Biochemist: How does a small protein hold on to a surface that mixes a strand's backbone, hydrophobic side chains and scattered charges? It has to replace water around the polar groups while covering the greasy ones. That is the problem at this site on an NAD-dependent epimerase/dehydratase family protein from Brevibacillus.

The target sequence is MGFRQDLLPIQTKFMRELHINHIIVRFGPVYGKNSNGLWDKRTSAMMQQLGEGKEMVRTSNLYKSFIHVEDLAAALHELVDSEYTGTIHLGPSEKESYYSFHWKMAGMLGLNQELIKDNQLAPDEARKLGIPLDTSLDTTIARRMLTRSFRQTSR

The starting design, a 65-residue minibinder, is QAGYEIEITKSMLAALLSGAGFEEIELEIYINEEDEEEEDDEDEKKENEEDIELVLDELRKFKKK

Folding the sequences together gives this model.
């Protein structure tokens, strides 16, 4: 044990059980509808801007692992019933840029995709600003141990 | 916007999924990138909270019986 036995044994045991019997779940930005049928904040904001005929700019070289909320919740439910403990990354196998995500969502929703413009953050500028260009997740463990699949943002 | 990390015991996750009503989930922001996309620097906490609220709303569907 990594603690002193003469302190608060019950309190220390509780802390160790938290670390031994826990899951660290990592996932990217979440999208989908809530129980009232309303889209997530990012999608709703896009719908409002494009519905007003406004252009929006999204960066095409900033990558994330966008995860659909239904897939995330199902995966969490499956994990609680499994023997897995430790760190797991949830999300689709392919990364996606903010530009690609919004472009595809607009298309799926029948919005004017031409209003979505891309830009790029130059690697030199990203480095100077401390902005990581690719924060997508390696989801290999989830694909191998869970039965839940994770959808890609569809066209 | 940054990724998310939830650190939770399996018993607390099971309680959350069953609708036992206690939601002390340890949340760690994986990577914070909220300013690269929007230049909106005052509502990043609200966006993160809304992502988590969306997840919790969906998990209530598994609170079935």
């Amino acid at each position: 044990m990594g603690f002193r036995q003469d302190l608060l044994p019950i309190q220390t045991k509780f802390m160790r059980e938290l670390h031994i019997n826990h899951i660290i779940v990592r996932f990217g930005p979440v999208y989908g509808k809530n129980s009232n049928g309303l889209w997530d904040k990012r999608t709703s904001a896009m719908m409002q801007q494009l519905g007003e005929g406004k252009e929006m700019v999204r960066t095409s070289n900033l990558y994330k692992s966008f995860i659909h909320v239904e897939d995330l919740a199902a995966a969490l439910h499956e994990l609680v019933d499994s023997e897995y403990t430790g760190t797991i990354h949830l999300g689709p196998s392919e990364k996606e840029s903010y530009y690609s995500f919004h472009w595809k969502m607009a298309g799926m929703l029948g919005l004017n995709q031409e209003l979505i413009k891309d830009n790029q953050l130059a690697p030199d500028e990203a480095r100077k600003l401390g902005i990581p260009l690719d924060t997508s997740l390696d989801t290999t463990i989830a694909r191998r141990m869970l039965t839940r699949s994770f959808r890609q943002t569809s066209r | 916007q940054a990724g998310y990390e939830i650190e939770i015991t399996k018993s607390m996750l099971a309680a959350l999924l069953s609708g036992a009503g206690f939601e002390e989930i340890e949340l760690e922001i994986y990577i914070n990138e909220e300013d690269e996309e929007e230049e909106d620097d005052e509502d990043e906490k609200k966006e993160n909270e809304e992502d988590i609220e969306l997840v919790l709303d969906e998990l209530r569907k598994f609170k079935k019986k």

Structural biologist: Its first strand pairs with a target strand, and two helices lie against the neighboring surface. All the structures and binding changes here are computed predictions, not measurements.

Biochemist: What does I6M+D57P do? Binder I6 pairs its backbone with target V25 and touches F27, while D57, in the second helix, hydrogen-bonds to target S35.

Structural biologist: Predicted affinity falls, and the binder cannot be placed reliably. Proline may disturb the helix as well as remove the hydrogen-bonding side chain, but methionine could share the blame. We keep the starting design.

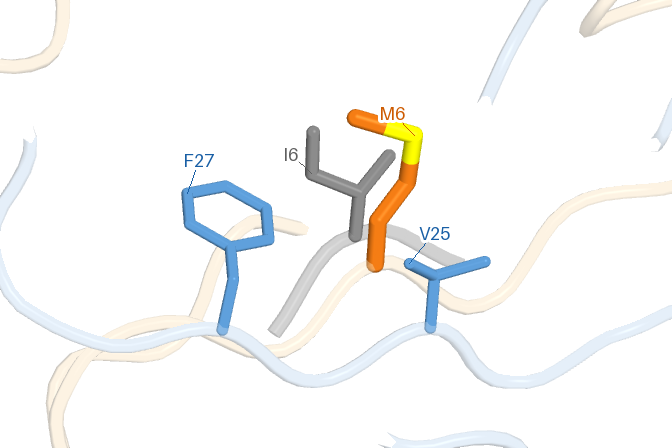
I6M near target V25 and F27, with the old side chain gray, the new one orange and target residues blue. Dashes in these pictures mark polar contacts in a single prediction; the description keeps to bonds found in a majority of the models.

Biochemist: And Q1R+Y4W? Binder Q1 makes backbone hydrogen bonds involving target K64 and Y98. Y4, on the strand, pairs with target F27 and covers F27 and G28.

Structural biologist: Predicted binding is about the same, so neither is kept. The binder shifts, R1 only grazes target P132 and T135, and W4 keeps the pairing while reaching target P29. A larger ring seems to fit without an evident benefit.

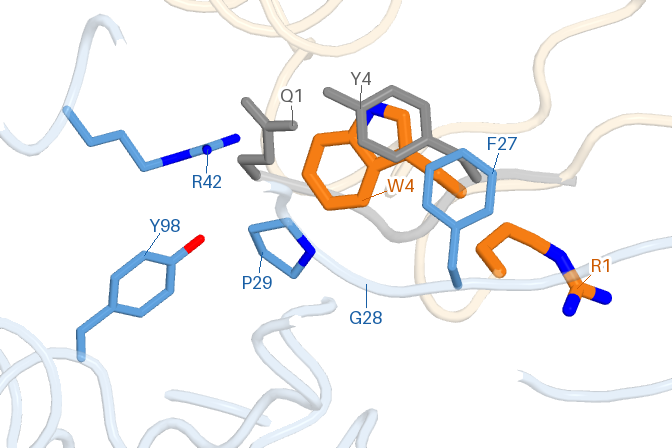
Y4W and Q1R with target F27, G28, P29, R42 and Y98.

Biochemist: Y4G+E37I removes that ring and replaces a loop glutamate that bonds to the backbone of target T59 and touches Y98.

Structural biologist: The calculation is essentially indifferent, and the working design stands. In a shifted pose, G4 hardly meets target F27 and G28, and I37 finds no lasting partner. Neither original side chain appears essential.

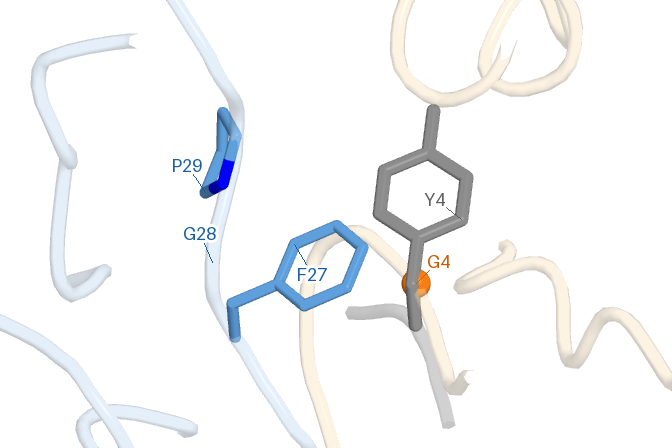
Y4G beside target F27, G28 and P29.

Biochemist: What about Y4G+L54V? Binder L54, on the second helix, nestles among target V30, Y31, N34, D40 and V69.

Structural biologist: This pair is predicted to weaken binding and is dropped. No trustworthy pose emerges. Since Y4G is tolerated alongside E37I, I suspect that valine is too short for leucine's niche, though this step doesn't isolate it.

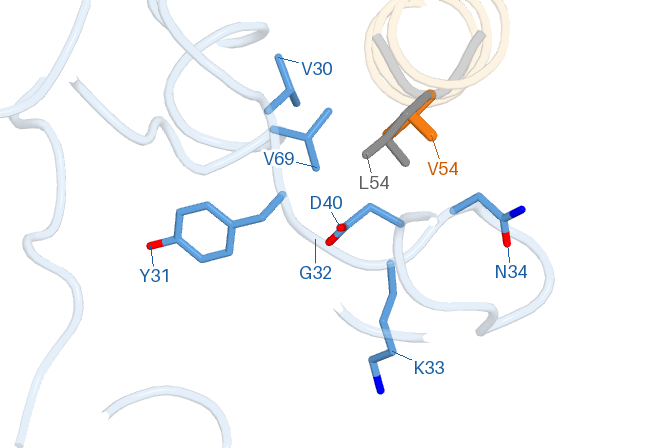
L54V among target V30, Y31, G32, K33, N34, D40 and V69.

Biochemist: E5R+E7V changes the strand's charge. Binder E5 lies against target I24 and forms a salt bridge with R26; E7 touches target I24 and hydrogen-bonds to H22.

Structural biologist: Predicted affinity holds roughly level, and we leave both out. The pose moves, with R5 still against target I24 and R26 and V7 only skimming H22, I23 and I24. The salt bridge and hydrogen bond look dispensable in this combination.

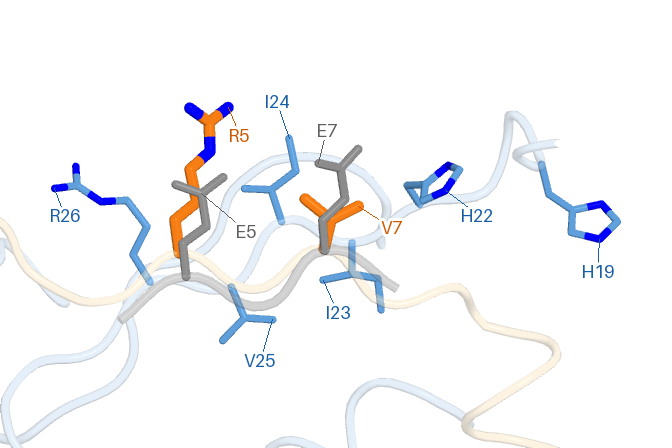
E7V and E5R facing target H19, H22, I23, I24, V25 and R26.

Biochemist: Does E33A matter? That binder loop glutamate rests on target P132.

Structural biologist: It makes no appreciable difference to predicted binding and isn't retained. The binder shifts and alanine has no steady partner, so the original contact probably contributes little.

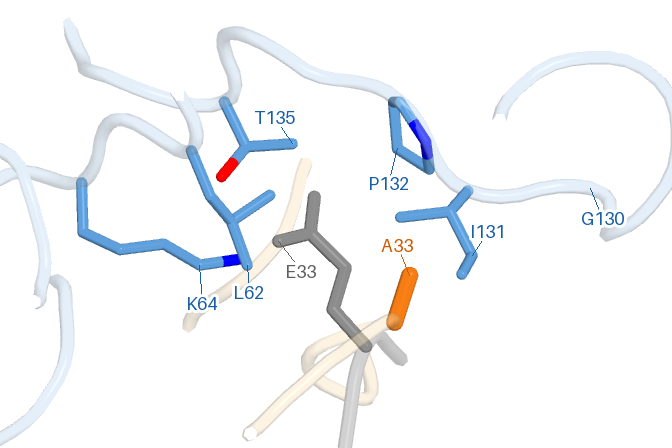
E33A near target L62, K64, G130, I131, P132 and T135.

Biochemist: Next is E50S, in the second helix, where the glutamate leans on target K41.

Structural biologist: The modelled interface improves, and E50S enters the working design. Serine still touches target K41 and now hydrogen-bonds to its backbone. As the pose adjusts, binder E47 reaches target R42, binder L54 reaches target G32, and binder K10 bonds to the backbone of target L79. A smaller side chain may let the helix settle better.

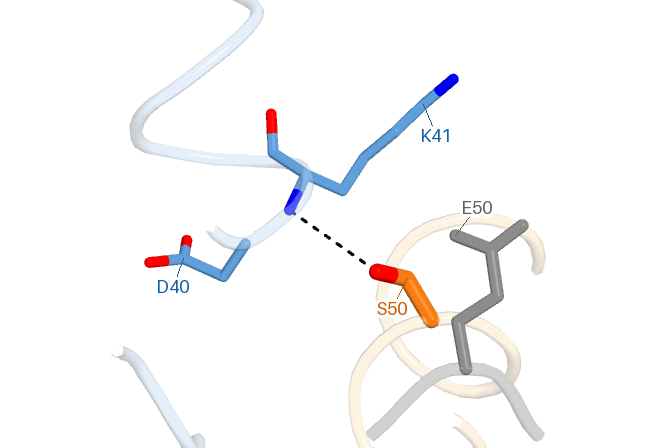
E50S beside target D40 and K41.

Biochemist: How about E39P, at a binder loop position with no regular target contact?

Structural biologist: Predicted affinity rises, so it is carried forward. Proline has no regular partner either, and the contacts don't explain the gain. It might stiffen the loop or relieve crowding of negative charge in this acidic stretch.

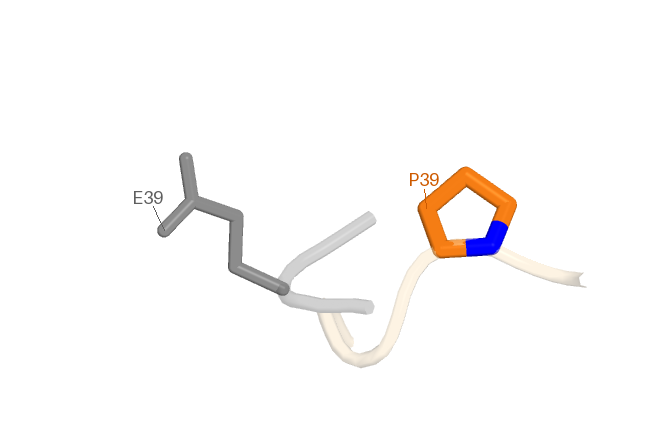
E39P, with the old binder laid onto the new pose and no target residue close enough to draw.

Biochemist: Then E5D+L54E. This shortens the binder's partner for target R26 and puts an acid where leucine meets target V30, Y31, G32, N34 and V69.

Structural biologist: The calculation strongly disfavors it and gives no dependable pose, so both are discarded. Burying a carboxylate beside valines is usually costly, which makes L54E my suspect, but E5D may contribute.

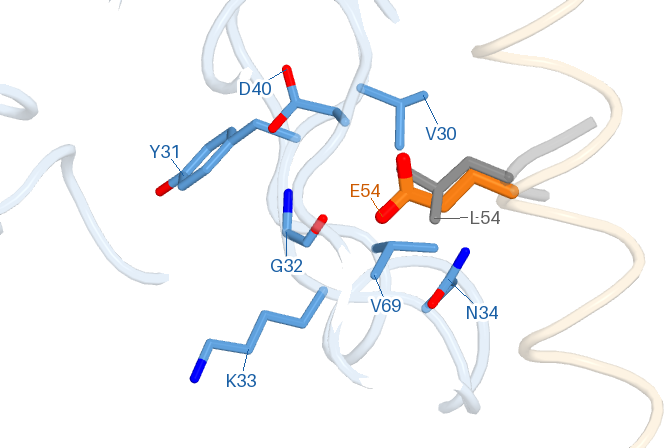
L54E among target V30, Y31, G32, K33, N34, D40 and V69.

Biochemist: And E5W alone, replacing the glutamate that spans target I24 and R26?

Structural biologist: That design is predicted to bind more weakly, and E5 stays. Tryptophan touches only target R26, the pose shifts, and binder S50 loses its hydrogen bond. Arginine also gives up the salt bridge and is tolerated alongside E7V, so the ring's rigid bulk may be the trouble.

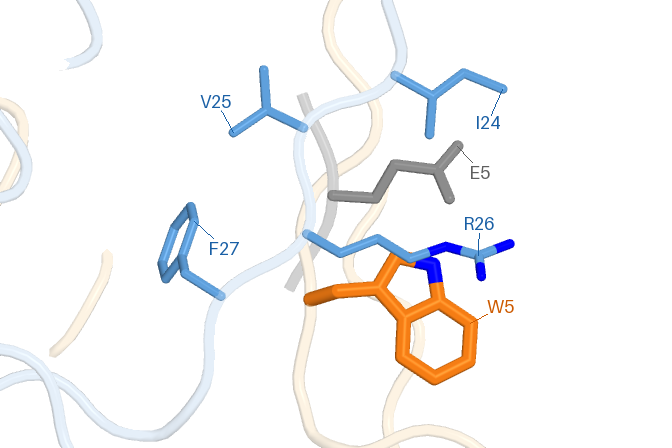
E5W near target I24, V25, R26 and F27.

Biochemist: What happens with I8V+F62W? Binder I8 pairs its backbone with target I23, and F62, late in the second helix, lies on target A73 and H77.

Structural biologist: The pair is predicted to strengthen binding, and both join the working design. V8 keeps the pairing and nestles against target I23, while W62 covers target A73, A74 and H77. Binder I6 also reaches target L76, although the S50 hydrogen bond goes. Small alanines plausibly leave room for a broad ring, but I can't divide the credit.

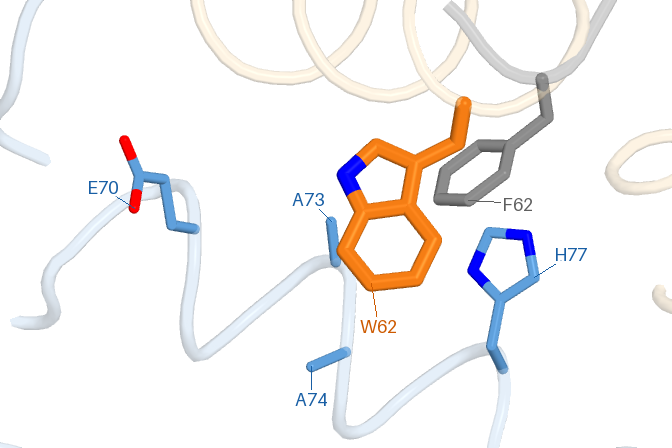
F62W with target E70, A73, A74 and H77.

Biochemist: L17V trims a leucine in the binder's first helix that touches target L76 and H77.

Structural biologist: The modelled interface deteriorates, so leucine remains. Valine keeps those neighbors and adds target V80, but binder I6 loses target L76. A shorter, branched side chain may fit less snugly, and valine is also a poorer helix former.

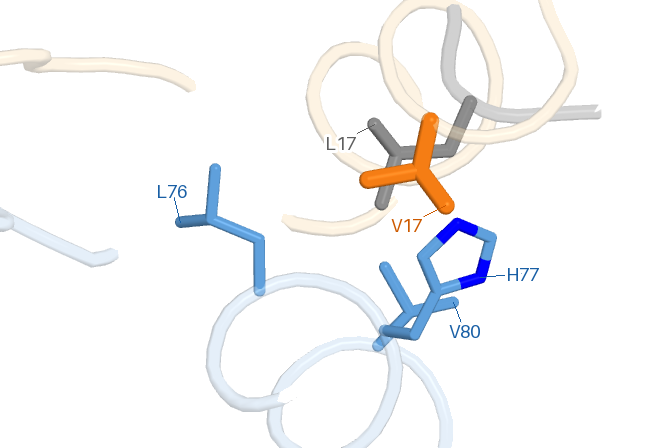
L17V facing target L76, H77 and V80.

Biochemist: What of K61S? This lysine in the binder's second helix rests against target S35.

Structural biologist: Predicted affinity falls sharply, and we keep K61. Serine makes no lasting target contact, and binder A14 loses target V80. That hardly accounts for so large an effect; lysine's charge or its support of the helix may also matter.

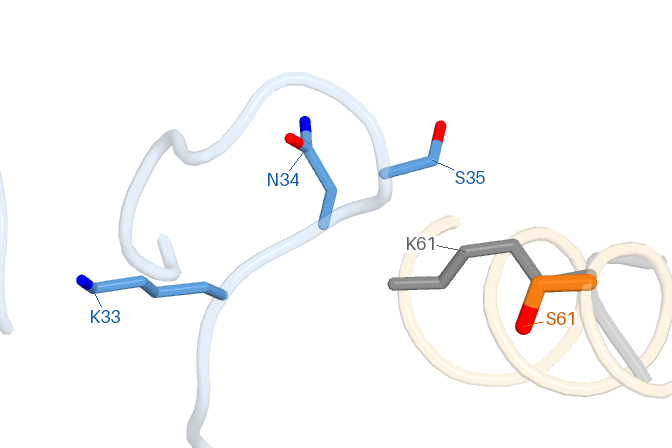
K61S near target K33, N34 and S35.

Biochemist: Binder E58 touches target V69 and E70, placing like charges close together. How does E58M fare?

Structural biologist: It is disfavored by the calculation and set aside. Methionine keeps both neighbors without the repulsion, yet binder I6 loses target L76 and binder L54 loses target G32. Perhaps glutamate helps position the helix, though the contacts offer no clear explanation.

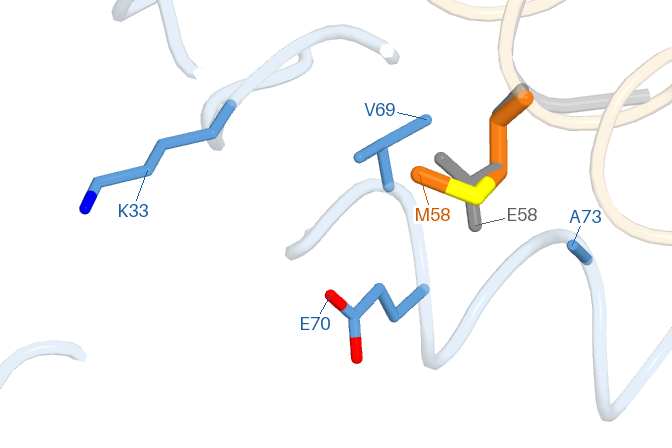
E58M with target K33, V69, E70 and A73.

Biochemist: Take E38D+E47T. Binder E38, in the loop, has no steady partner, while E47, in the second helix, forms a salt bridge with target R42.

Structural biologist: This version is predicted to bind more tightly and becomes the working design. T47 still touches target R42, without the salt bridge, and D38 hydrogen-bonds to target Y98. Binder P39 now meets target L62, and binder D40 touches target R58 and bonds to the backbone of T59. Better seating of the loop is a likely reason, though either change could bring it about.

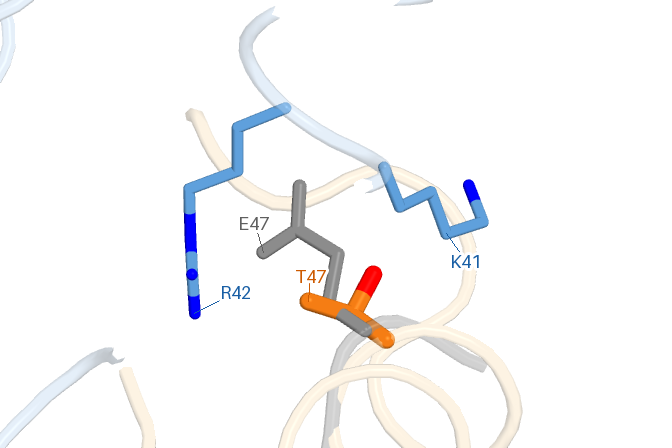
E47T beside target K41 and R42.

Biochemist: And G3P, just before the binder's strand, where glycine only brushes target F27?

Structural biologist: Predicted affinity scarcely moves, so glycine stays. Proline reaches target R26 and L137, and binder T47 gains a hydrogen bond to target K41. These additions apparently bring little net benefit.

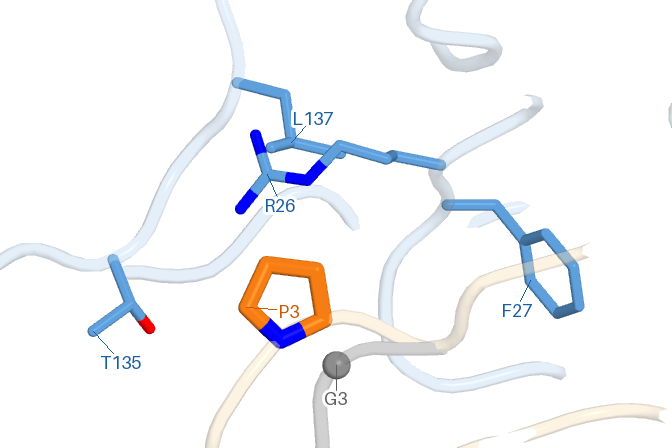
G3P near target R26, F27, T135 and L137.

Biochemist: What about L13V+Y30A? Binder L13, in the first helix, sits on target V80; loop residue Y30 has no regular target contact.

Structural biologist: The modelled interface deteriorates badly, and neither is adopted. In a shifted pose, V13 touches target L76 and V80, and A30 meets target L8. But binder I6 and L17 lose target L76, and binder A14 loses target V80. Shrinking either residue could upset the binder's own packing and thus this hydrophobic patch.

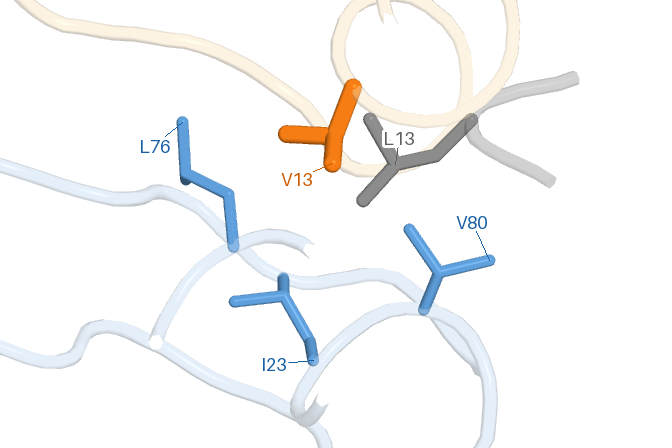
L13V facing target I23, L76 and V80.

Biochemist: Consider E5W+E26I. Binder E5 still bridges to target R26, and loop residue E26 has no consistent partner on the target.

Structural biologist: It is predicted to weaken binding greatly, so the working design stands. W5 touches target I24 and R26 without a salt bridge, I26 finds no partner, and binder D38 no longer lies against target Y98. E5W is already disfavored alone, but the contacts don't explain the steeper fall here.

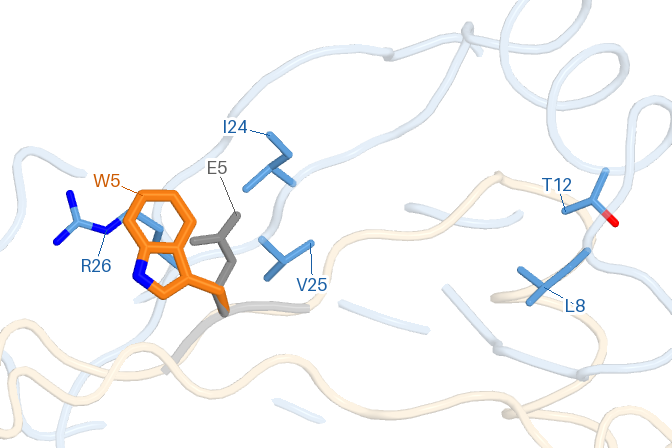
E5W with target L8, T12, I24, V25 and R26.

Biochemist: Which design comes out best overall?

Structural biologist: The one carrying I8V+E38D+E39P+E47T+E50S+F62W. It is predicted to bind far more tightly than the start, with a confidently modelled interface.

Its sequence is QAGYEIEVTKSMLAALLSGAGFEEIELEIYINEEDEEDPDDEDEKKTNESDIELVLDELRKWKKK

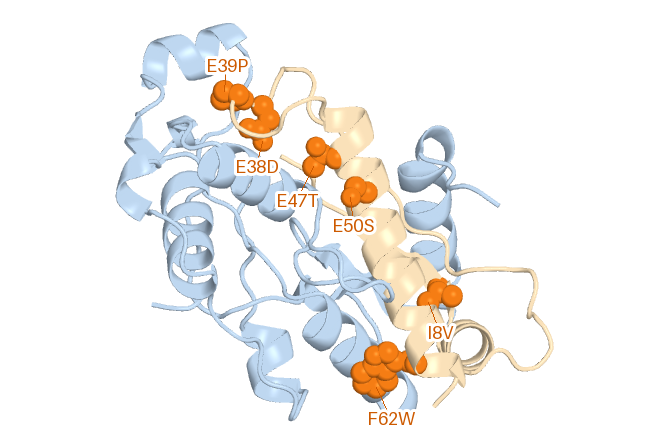
The final complex, with the target pale blue, the binder pale orange and side chains that differ from the start as orange spheres.

Biochemist: So what does this target want from a binder?

Structural biologist: The predictions favor a strand whose positions 4, 6 and 8 pair with target F27, V25 and I23, backed by hydrophobic helix faces. Binder L13 and L17 cover the patch around target L76, H77 and V80, and L54 fills the niche by target V30 and V69. Tryptophan at binder position 62, introduced together with V8, spreads over target A73, A74 and H77.

Around that core, they favor small serine at binder position 50, proline at 39, and D38 with T47, which leaves the acidic loop against target T59 and Y98. Binder D51 bridges to target R42 and D57 hydrogen-bonds to target S35. Binder K61 and E58 are worth keeping, even with the like charge beside E58.

The changes to avoid on the binder are tryptophan at 5, valine at 17, serine at 61 and methionine at 58. On the less certain evidence of paired changes, the predictions also argue against shrinking L13 or L54, putting a charge at 54, or placing proline at 57.